This site asks a binder to cover a broad hydrophobic surface while also accommodating the arginines along its edge. The target is an NAD(P)-binding domain-containing protein from Thermus scotoductus, possibly a single domain of it, and its strands and an adjoining helix present tryptophan, methionine, leucine and valine side chains.

Target sequence: MLGLIGLGRMGLSMAKRWRARSLPVVGYDPDLEAQARARKEGIRVASSLADLAGQLTSPKTFWLMVPAGAVDSVLEGLAPYLSPEDLVVDGGNSFYRESQRRGEALAQKGVGFVDVGVSGFPG

The starting design is a 69-residue minibinder: MTEEEKEKERKYLKNKKILEGIGFKVILKGETVIIINDKQLVIMPRLNVELLVYITDFLVYQYELEQNQ

Backbone model:
């Protein structure tokens, strides 16, 4: 079970795909309209980040599907619920240097960081 | 491994094969997994098989979306 943060077009599409493949997910989005759309599609939706964290088994995995500009704000709000060995996955289009900074900051707390949507990679 | 874990491993290997067919390399280096092509790099700890399925499924889905643009 992983926690999916961001239920916009991409997040919802991904949640539906994972559910269809028997990959369990609990979603969250601060936008109540996004929550309603996801519930209508049969996605389990938490009412808050606290509720989302409470539904996950430790070590927790949080998957972010938010715009690159919103990632730091989401990480700030998530910080009270992050424990050592937890994992944060950034599925958005974050810039390579920003992903490095975030990974280093989380590592200081014993929290893993994986960026699956990185852009600006040298090579 | 449980039967559930074996099924997840089959799903992962299916996704891995798709990714390799579209230009990704999936490299296991000790306790690190590297998934790379000419545009993307994913570096992650060697996760349990369930998390590998989520990640590889996401990457396959991104490719599918790009083909429909």
């Amino acid at each position: 079970m992983l926690g999916l943060i961001g239920l916009g077009r991409m997040g919802l599409s991904m949640a539906k795909r994972w559910r269809a493949r028997s990959l369990p997910v609990v979603g969250y989005d601060p936008d109540l309209e996004a929550q309603a759309r996801a519930r209508k599609e049969g996605i389990r939706v938490a009412s808050s980040l606290a509720d989302l964290a409470g539904q996950l088994t430790s070590p927790k995995t949080f998957w972010l599907m938010v715009p690159a500009g919103a990632v730091d704000s989401v990480l700030e709000g998530l910080a009270p619920y992050l424990s050592p060995e937890d994992l944060v996955v950034d599925g958005g289009n974050s810039f390579y240097r920003e992903s490095q900074r975030r990974g280093e900051a989380l590592a200081q707390k014993g929290v893993g960081f994986v960026d699956v949507g990185v852009s600006g990679f040298p090579g | 491994m449980t039967e559930e874990e074996k099924e997840k491993e089959r799903k992962y290997l299916k996704n891995k094969k798709i990714l390799e067919g579209i230009g990704f390399k999936v490299i296991l280096k000790g306790e690190t997994v590297i998934i790379i092509n000419d545009k993307q790099l994913v570096i992650m700890p060697r996760l349990n098989v369930e998390l590998l399925v989520y990640i590889t499924d996401f990457l396959v889905y991104q490719y599918e979306l790009e083909q429909n643009q």

All structures and binding outcomes here are computed predictions, and none is a measurement.

At the start, the binder's second helix supplies most of the interface, and its third strand meets target Val114, Val116 and Phe121. Each candidate makes one or more swaps in the incumbent, the best design so far.

## Candidate 1: Ile43 to Gln

The way I see it, Ile43 to Gln is a predicted gain for binding. On the binder's third strand, isoleucine only grazes target Val114, and glutamine only grazes Phe113 and Val114. The new contacts arise further along, where binder Pro45 meets target Gly112, binder Arg46 forms a salt bridge with target Glu85, and binder Asn48 reaches target Leu87. Binder Phe58 and Tyr61 give up packing against target Gly91 and Ser13, respectively. The benefit seems indirect, and Gln43 is carried forward.

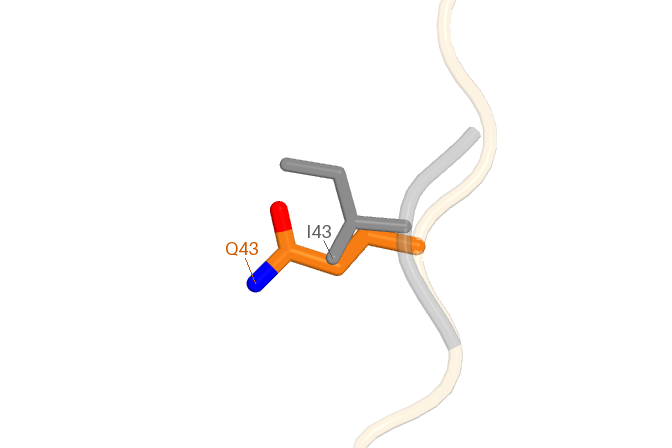
Ile43 to Gln, with the old side chain gray and the new one orange; target residues, blue in close-ups, are too distant to be drawn here. These views use one predicted model apiece and draw its polar contacts as dashes; the description keeps to bonds found in a majority of the models.

## Candidate 2: Leu51 to Tyr

With Leu51 to Tyr in place, the binder is predicted to underperform the incumbent. From the second helix, leucine rests against target Thr61, Trp63 and Val89. Tyrosine exchanges these for Leu87, and binder Pro45 and Asn48 lose their recent contacts. The long, rigid phenol probably fits this part of the target's sheet poorly, and Leu51 stays.

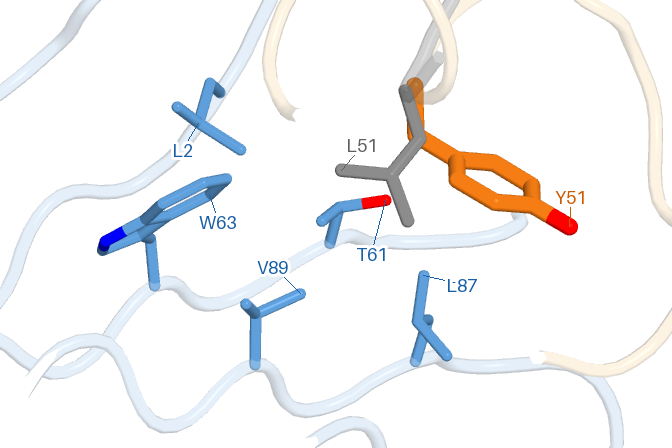
Leu51 to Tyr, with target Leu2, Thr61, Trp63, Leu87 and Val89.

## Candidate 3: Gln43 to Thr

Here Gln43 to Thr is examined, and predicted binding is essentially unaffected. Threonine just brushes target Val114. Binder Pro45 leaves target Gly112 and binder Arg46 loses its bridge to target Glu85, so those contacts are unlikely to explain the earlier gain alone. This strand position may simply suit a polar residue better than isoleucine. Gln43 is kept.

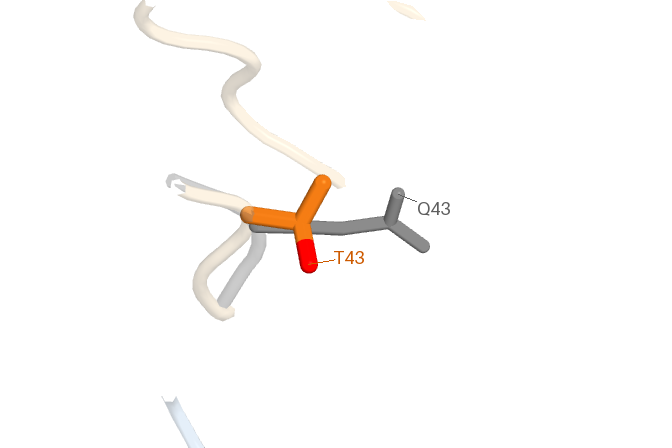
Gln43 to Thr, with no target residue near enough to draw.

## Candidate 4: Leu59 to Phe

In silico, Leu59 to Phe should lower affinity for the target. The ring sits against target Val116, which leucine scarcely reaches from the second helix. However, binder Pro45, Asn48 and Leu51 part from target Gly112, Leu87 and Trp63, respectively. The added bulk may buy a local contact by unsettling the wider fit. Leu59 stays.

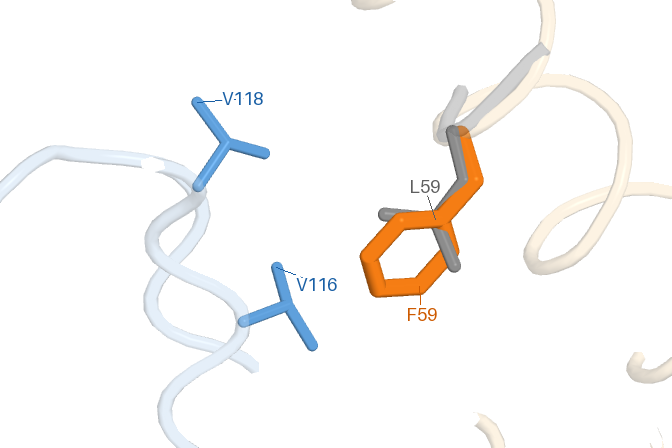
Leu59 to Phe, beside target Val116 and Val118.

## Candidate 5: Tyr54 to Leu

I read Tyr54 to Leu as a loss for modelled binding. This second-helix tyrosine lies among target Leu2, Trp18, Leu23 and Pro24, and hydrogen bonds to the Pro24 backbone. Leucine retains only Trp18 and Leu23, and the salt bridge from binder Arg46 to target Glu85 also goes. The position appears to need the ring's reach and perhaps its hydroxyl, and Tyr54 remains.

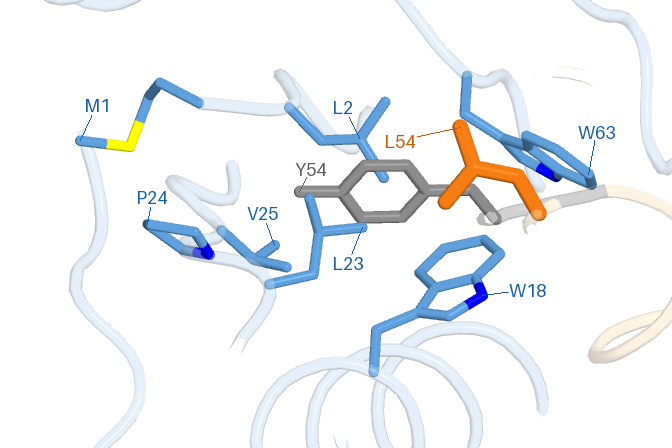
Tyr54 to Leu, among target residues including Leu2, Trp18, Leu23 and Pro24.

## Candidate 6: Val49 to Ile, Tyr61 to Phe

With Val49 to Ile and Tyr61 to Phe in its second helix, the binder is expected to match the incumbent. Neither residue at 49 has a lasting target contact. Phenylalanine keeps tyrosine's packing against target Met14 and Arg17 and still touches Ser13, though it cannot hydrogen bond to it. That bond looks dispensable, and neither swap is adopted.

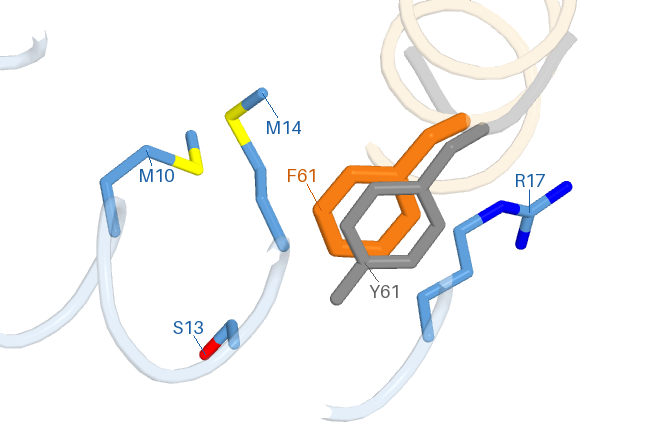
Tyr61 to Phe, with target Met10, Ser13, Met14 and Arg17.

## Candidate 7: Asp57 to Val

The swap examined here is Asp57 to Val, and predicted binding is enhanced by it. On the second helix, aspartate forms salt bridges with target Arg17 and Arg21 while also lying against Trp18 and Leu23. Valine surrenders the bridges but stays in contact with Arg17 and Trp18. Binder Lys11 and Glu50 also lose hydrogen bonds to the target backbone.

A likely explanation is that stripping water from a carboxylate beside a tryptophan costs more than the salt bridges repay, whereas valine covers the ring without that penalty. Val57 joins the incumbent.

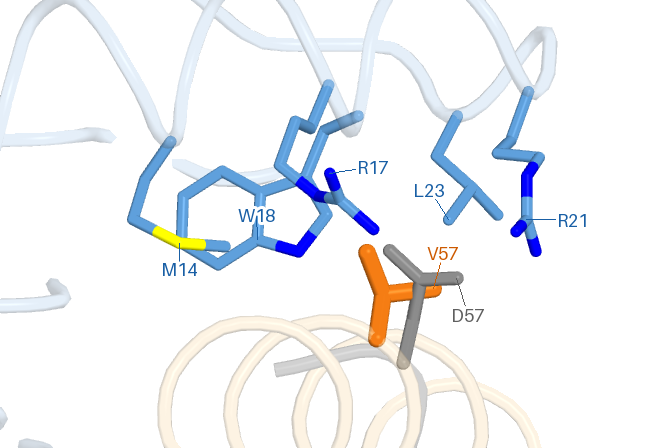
Asp57 to Val, with target Met14, Arg17, Trp18, Arg21 and Leu23.

## Candidate 8: Leu41 to Ile

In silico, Leu41 to Ile should not appreciably alter affinity. Leucine on the third strand leans against target Phe121, while isoleucine only skims target Asp115. The Phe121 contact therefore seems to contribute little. Leu41 is retained.

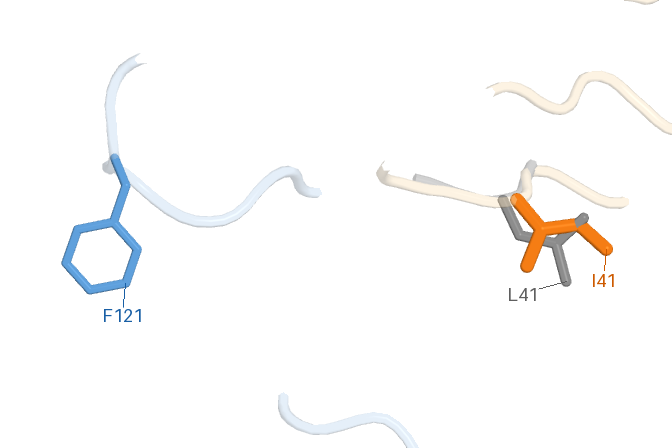
Leu41 to Ile, near target Phe121.

## Candidate 9: Tyr54 to Trp

To my eye, Tyr54 to Trp is a predicted loss for binding. The indole keeps target Leu2, Trp18 and Leu23 and adds packing against Pro24 and Val25, but the hydrogen bond to the Pro24 backbone disappears. Leucine lost that bond too, which suggests that a well-placed hydroxyl matters more here than extra surface. Tyr54 stays.

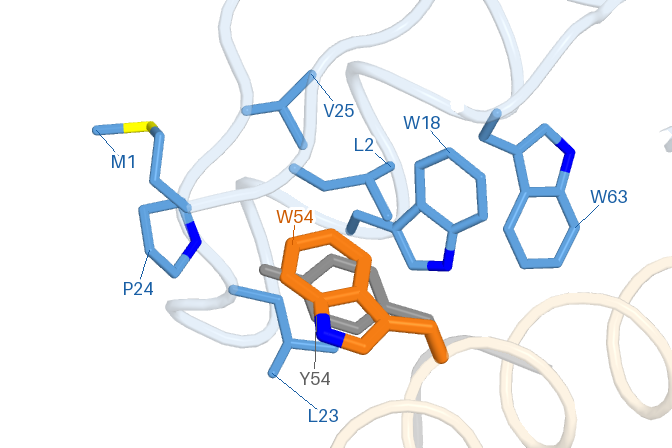
Tyr54 to Trp, among target residues including Trp18, Leu23, Pro24 and Val25.

## Candidate 10: Lys39 to Arg

With Lys39 to Arg in place, the modelled binder is level with the incumbent. Lysine in this loop has glancing contact with target Val118, and arginine adds an equally faint touch on Phe121. The charge is unchanged and the position stays peripheral, so little effect is plausible. The swap is set aside.

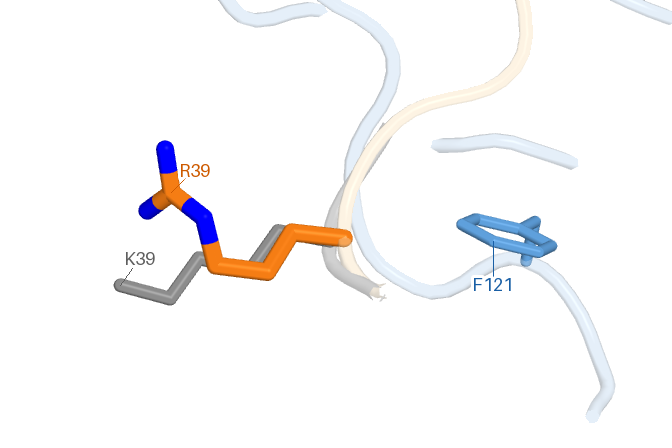
Lys39 to Arg, near target Phe121.

## Candidate 11: Pro45 to Asn, Tyr61 to Leu

Here Pro45 to Asn and Tyr61 to Leu are examined together, and computed binding is about the same. The loop proline lightly touches target Leu87 and Val114, while asparagine finds no stable partner. Leucine covers target Ser13, Met14 and Arg17 as tyrosine does, and adds Met10. An aromatic ring seems optional at binder position 61, although the swaps could offset each other. Neither is kept.

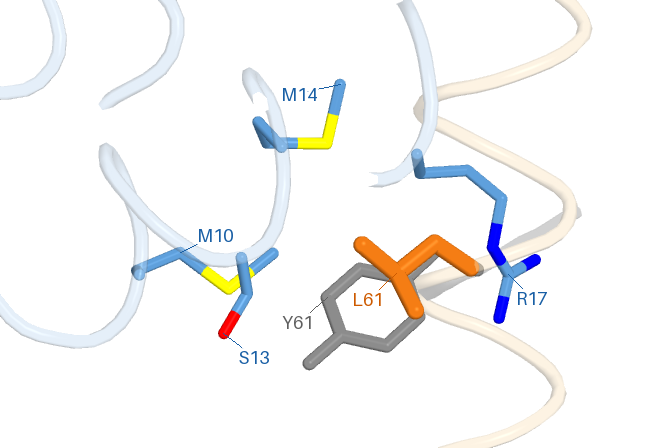
Tyr61 to Leu, with target Met10, Ser13, Met14 and Arg17.

## Candidate 12: Leu51 to Tyr, alongside Val57

In silico, Leu51 to Tyr should lower affinity in the current incumbent too. Leucine now contacts target Thr61, Trp63, Leu87 and Val89, whereas tyrosine holds only Thr61 and picks up Leu2. The ring finds different partners than before but again abandons Trp63 and Val89, reinforcing the idea of a poor fit. The incumbent stands.

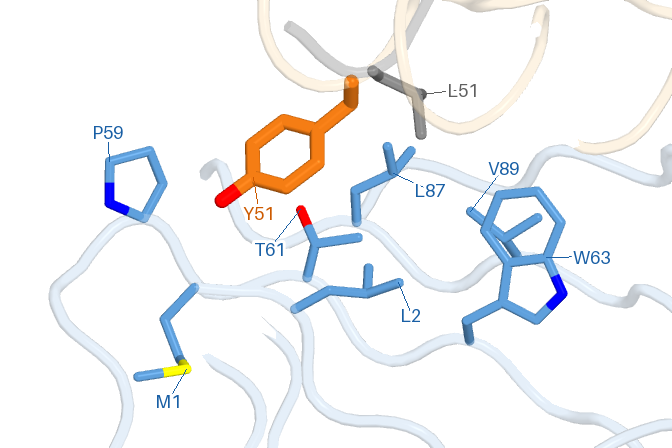
Leu51 to Tyr, with target residues including Leu2, Thr61, Trp63, Leu87 and Val89.

## Candidate 13: Val33 to Leu, Leu51 to Val

As I see it, Val33 to Leu with Leu51 to Val is a gain for predicted binding. Position 33, on the binder's second strand, has no persistent target contact before or after. Val51 keeps target Thr61 and Leu87 and releases Trp63 and Val89, while binder Tyr54 now reaches target Trp63.

The smaller side chain may let the helix settle, and Leu33 may adjust the binder's own packing. Neither swap is tested alone, so the credit cannot be divided. Both are carried forward.

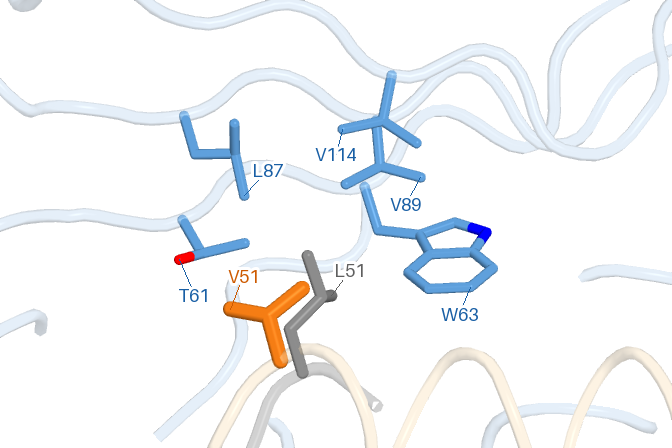
Leu51 to Val, with target Thr61, Trp63, Leu87, Val89 and Val114.

## Candidate 14: Val53 to Ile, Tyr61 to Trp

With Val53 to Ile and Tyr61 to Trp in place, the binder is predicted to match the incumbent. On the second helix, isoleucine meets target Leu23 just as valine does. Tryptophan spans target Met10, Ser13, Met14 and Arg17 without tyrosine's hydrogen bond to Ser13, and binder Tyr54 slips away from target Trp63. The extra bulk brings no evident net benefit, and both swaps are dropped.

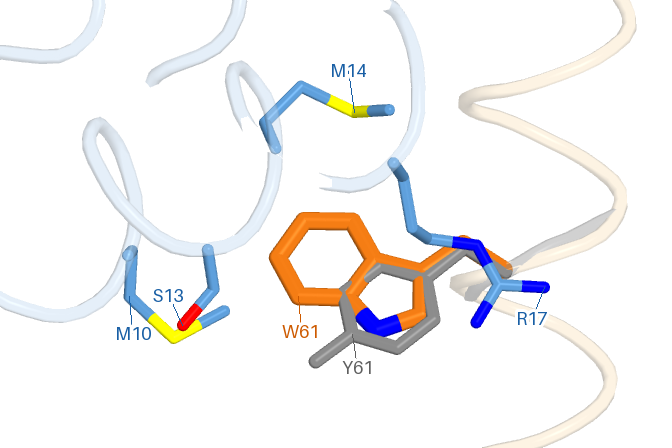
Tyr61 to Trp, with target Met10, Ser13, Met14 and Arg17.

## Candidate 15: Gln40 to Trp, Val53 to Trp

This candidate pairs Gln40 to Trp with Val53 to Trp, and modelled binding is diminished. The loop glutamine hydrogen bonds to the backbone of target Val116, whereas tryptophan merely lies against Val116 and Gly117. Binder Trp53 reaches only target Leu23, which valine already covers. The lost bond, the bulk or both could be responsible. Neither swap is adopted.

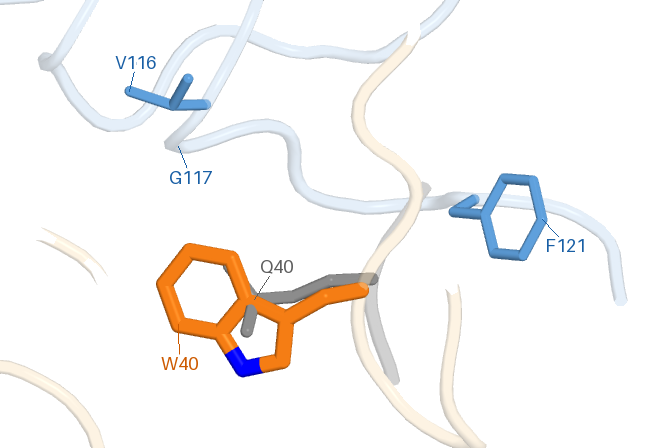
Gln40 to Trp, with target Val116, Gly117 and Phe121.

## Candidate 16: Asp38 to Glu, Leu41 to Glu

In silico, Asp38 to Glu with Leu41 to Glu should leave affinity much as it is. Loop position 38 makes no sustained target contact either way. Glutamate at 41 still rests against target Phe121, presumably through its methylene groups, again suggesting a tolerant position. The incumbent is unchanged.

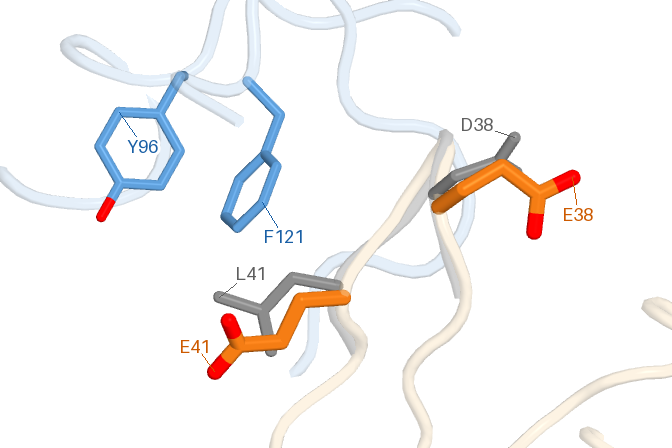
Leu41 to Glu and Asp38 to Glu, with target Tyr96 and Phe121.

## Candidate 17: Met44 to Gln

I take Met44 to Gln as a predicted loss for binding. Both side chains reach target Val114 from the third strand, so the contacts alone do not explain it. A polar amide is plausibly a poorer neighbour for valine than methionine's thioether. Met44 stays.

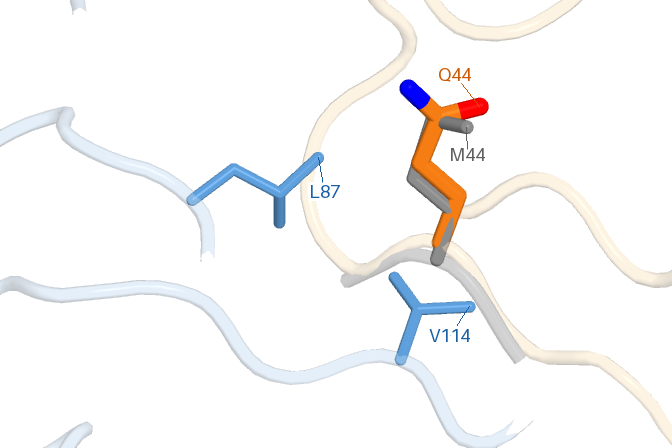
Met44 to Gln, with target Leu87 and Val114.

## The resulting design and what the target wants

The best design overall is candidate 13: MTEEEKEKERKYLKNKKILEGIGFKVILKGETLIIINDKQLVQMPRLNVEVLVYITVFLVYQYELEQNQ

It carries Val33 to Leu, Ile43 to Gln, Leu51 to Val and Asp57 to Val. It is predicted to bind far better than the starting design, and its interface is modelled with confidence.

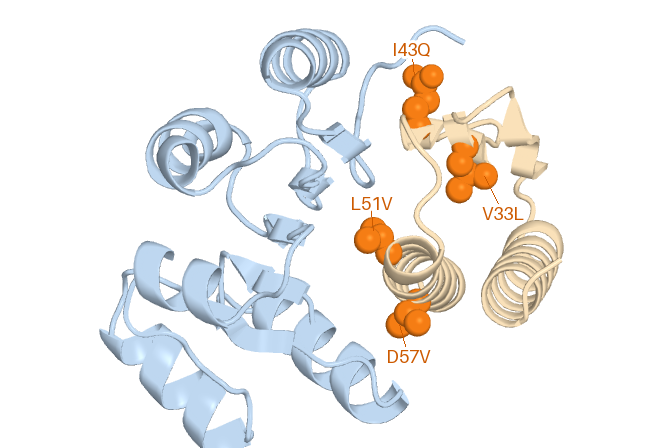
The whole final complex, with the target pale blue, the binder pale orange and side chains that differ from the start as orange spheres.

The predictions favor a largely hydrophobic helix face built around binder Tyr54, whose ring meets target Leu2, Trp18, Leu23 and Trp63 and whose hydroxyl can bond to the Pro24 backbone. They prefer valine to aspartate at binder position 57, beside target Trp18, despite the nearby arginines. Binder position 51 suits a compact aliphatic residue, with valine doing best in company with Leu33. Binder Ile55 and Phe58 cover target Trp63 and Val116, and binder Glu64 pairs with target Arg17, though these positions remain untested.

Along the binder's third strand and the loop before it, the predictions favor methionine at 44 against target Val114, a polar residue at 43, and probably glutamine at 40 for its hydrogen bond to the target backbone. Binder Val42, also untested, adds contact with target Val116. Binder position 61 accepts various sizeable hydrophobic side chains, and 38, 39 and 41 tolerate the swaps tried.

On the binder, the predictions argue against replacing Tyr54, placing aromatic rings at 51 or 59, putting tryptophan at 40 and 53 together, and introducing a polar amide at 44.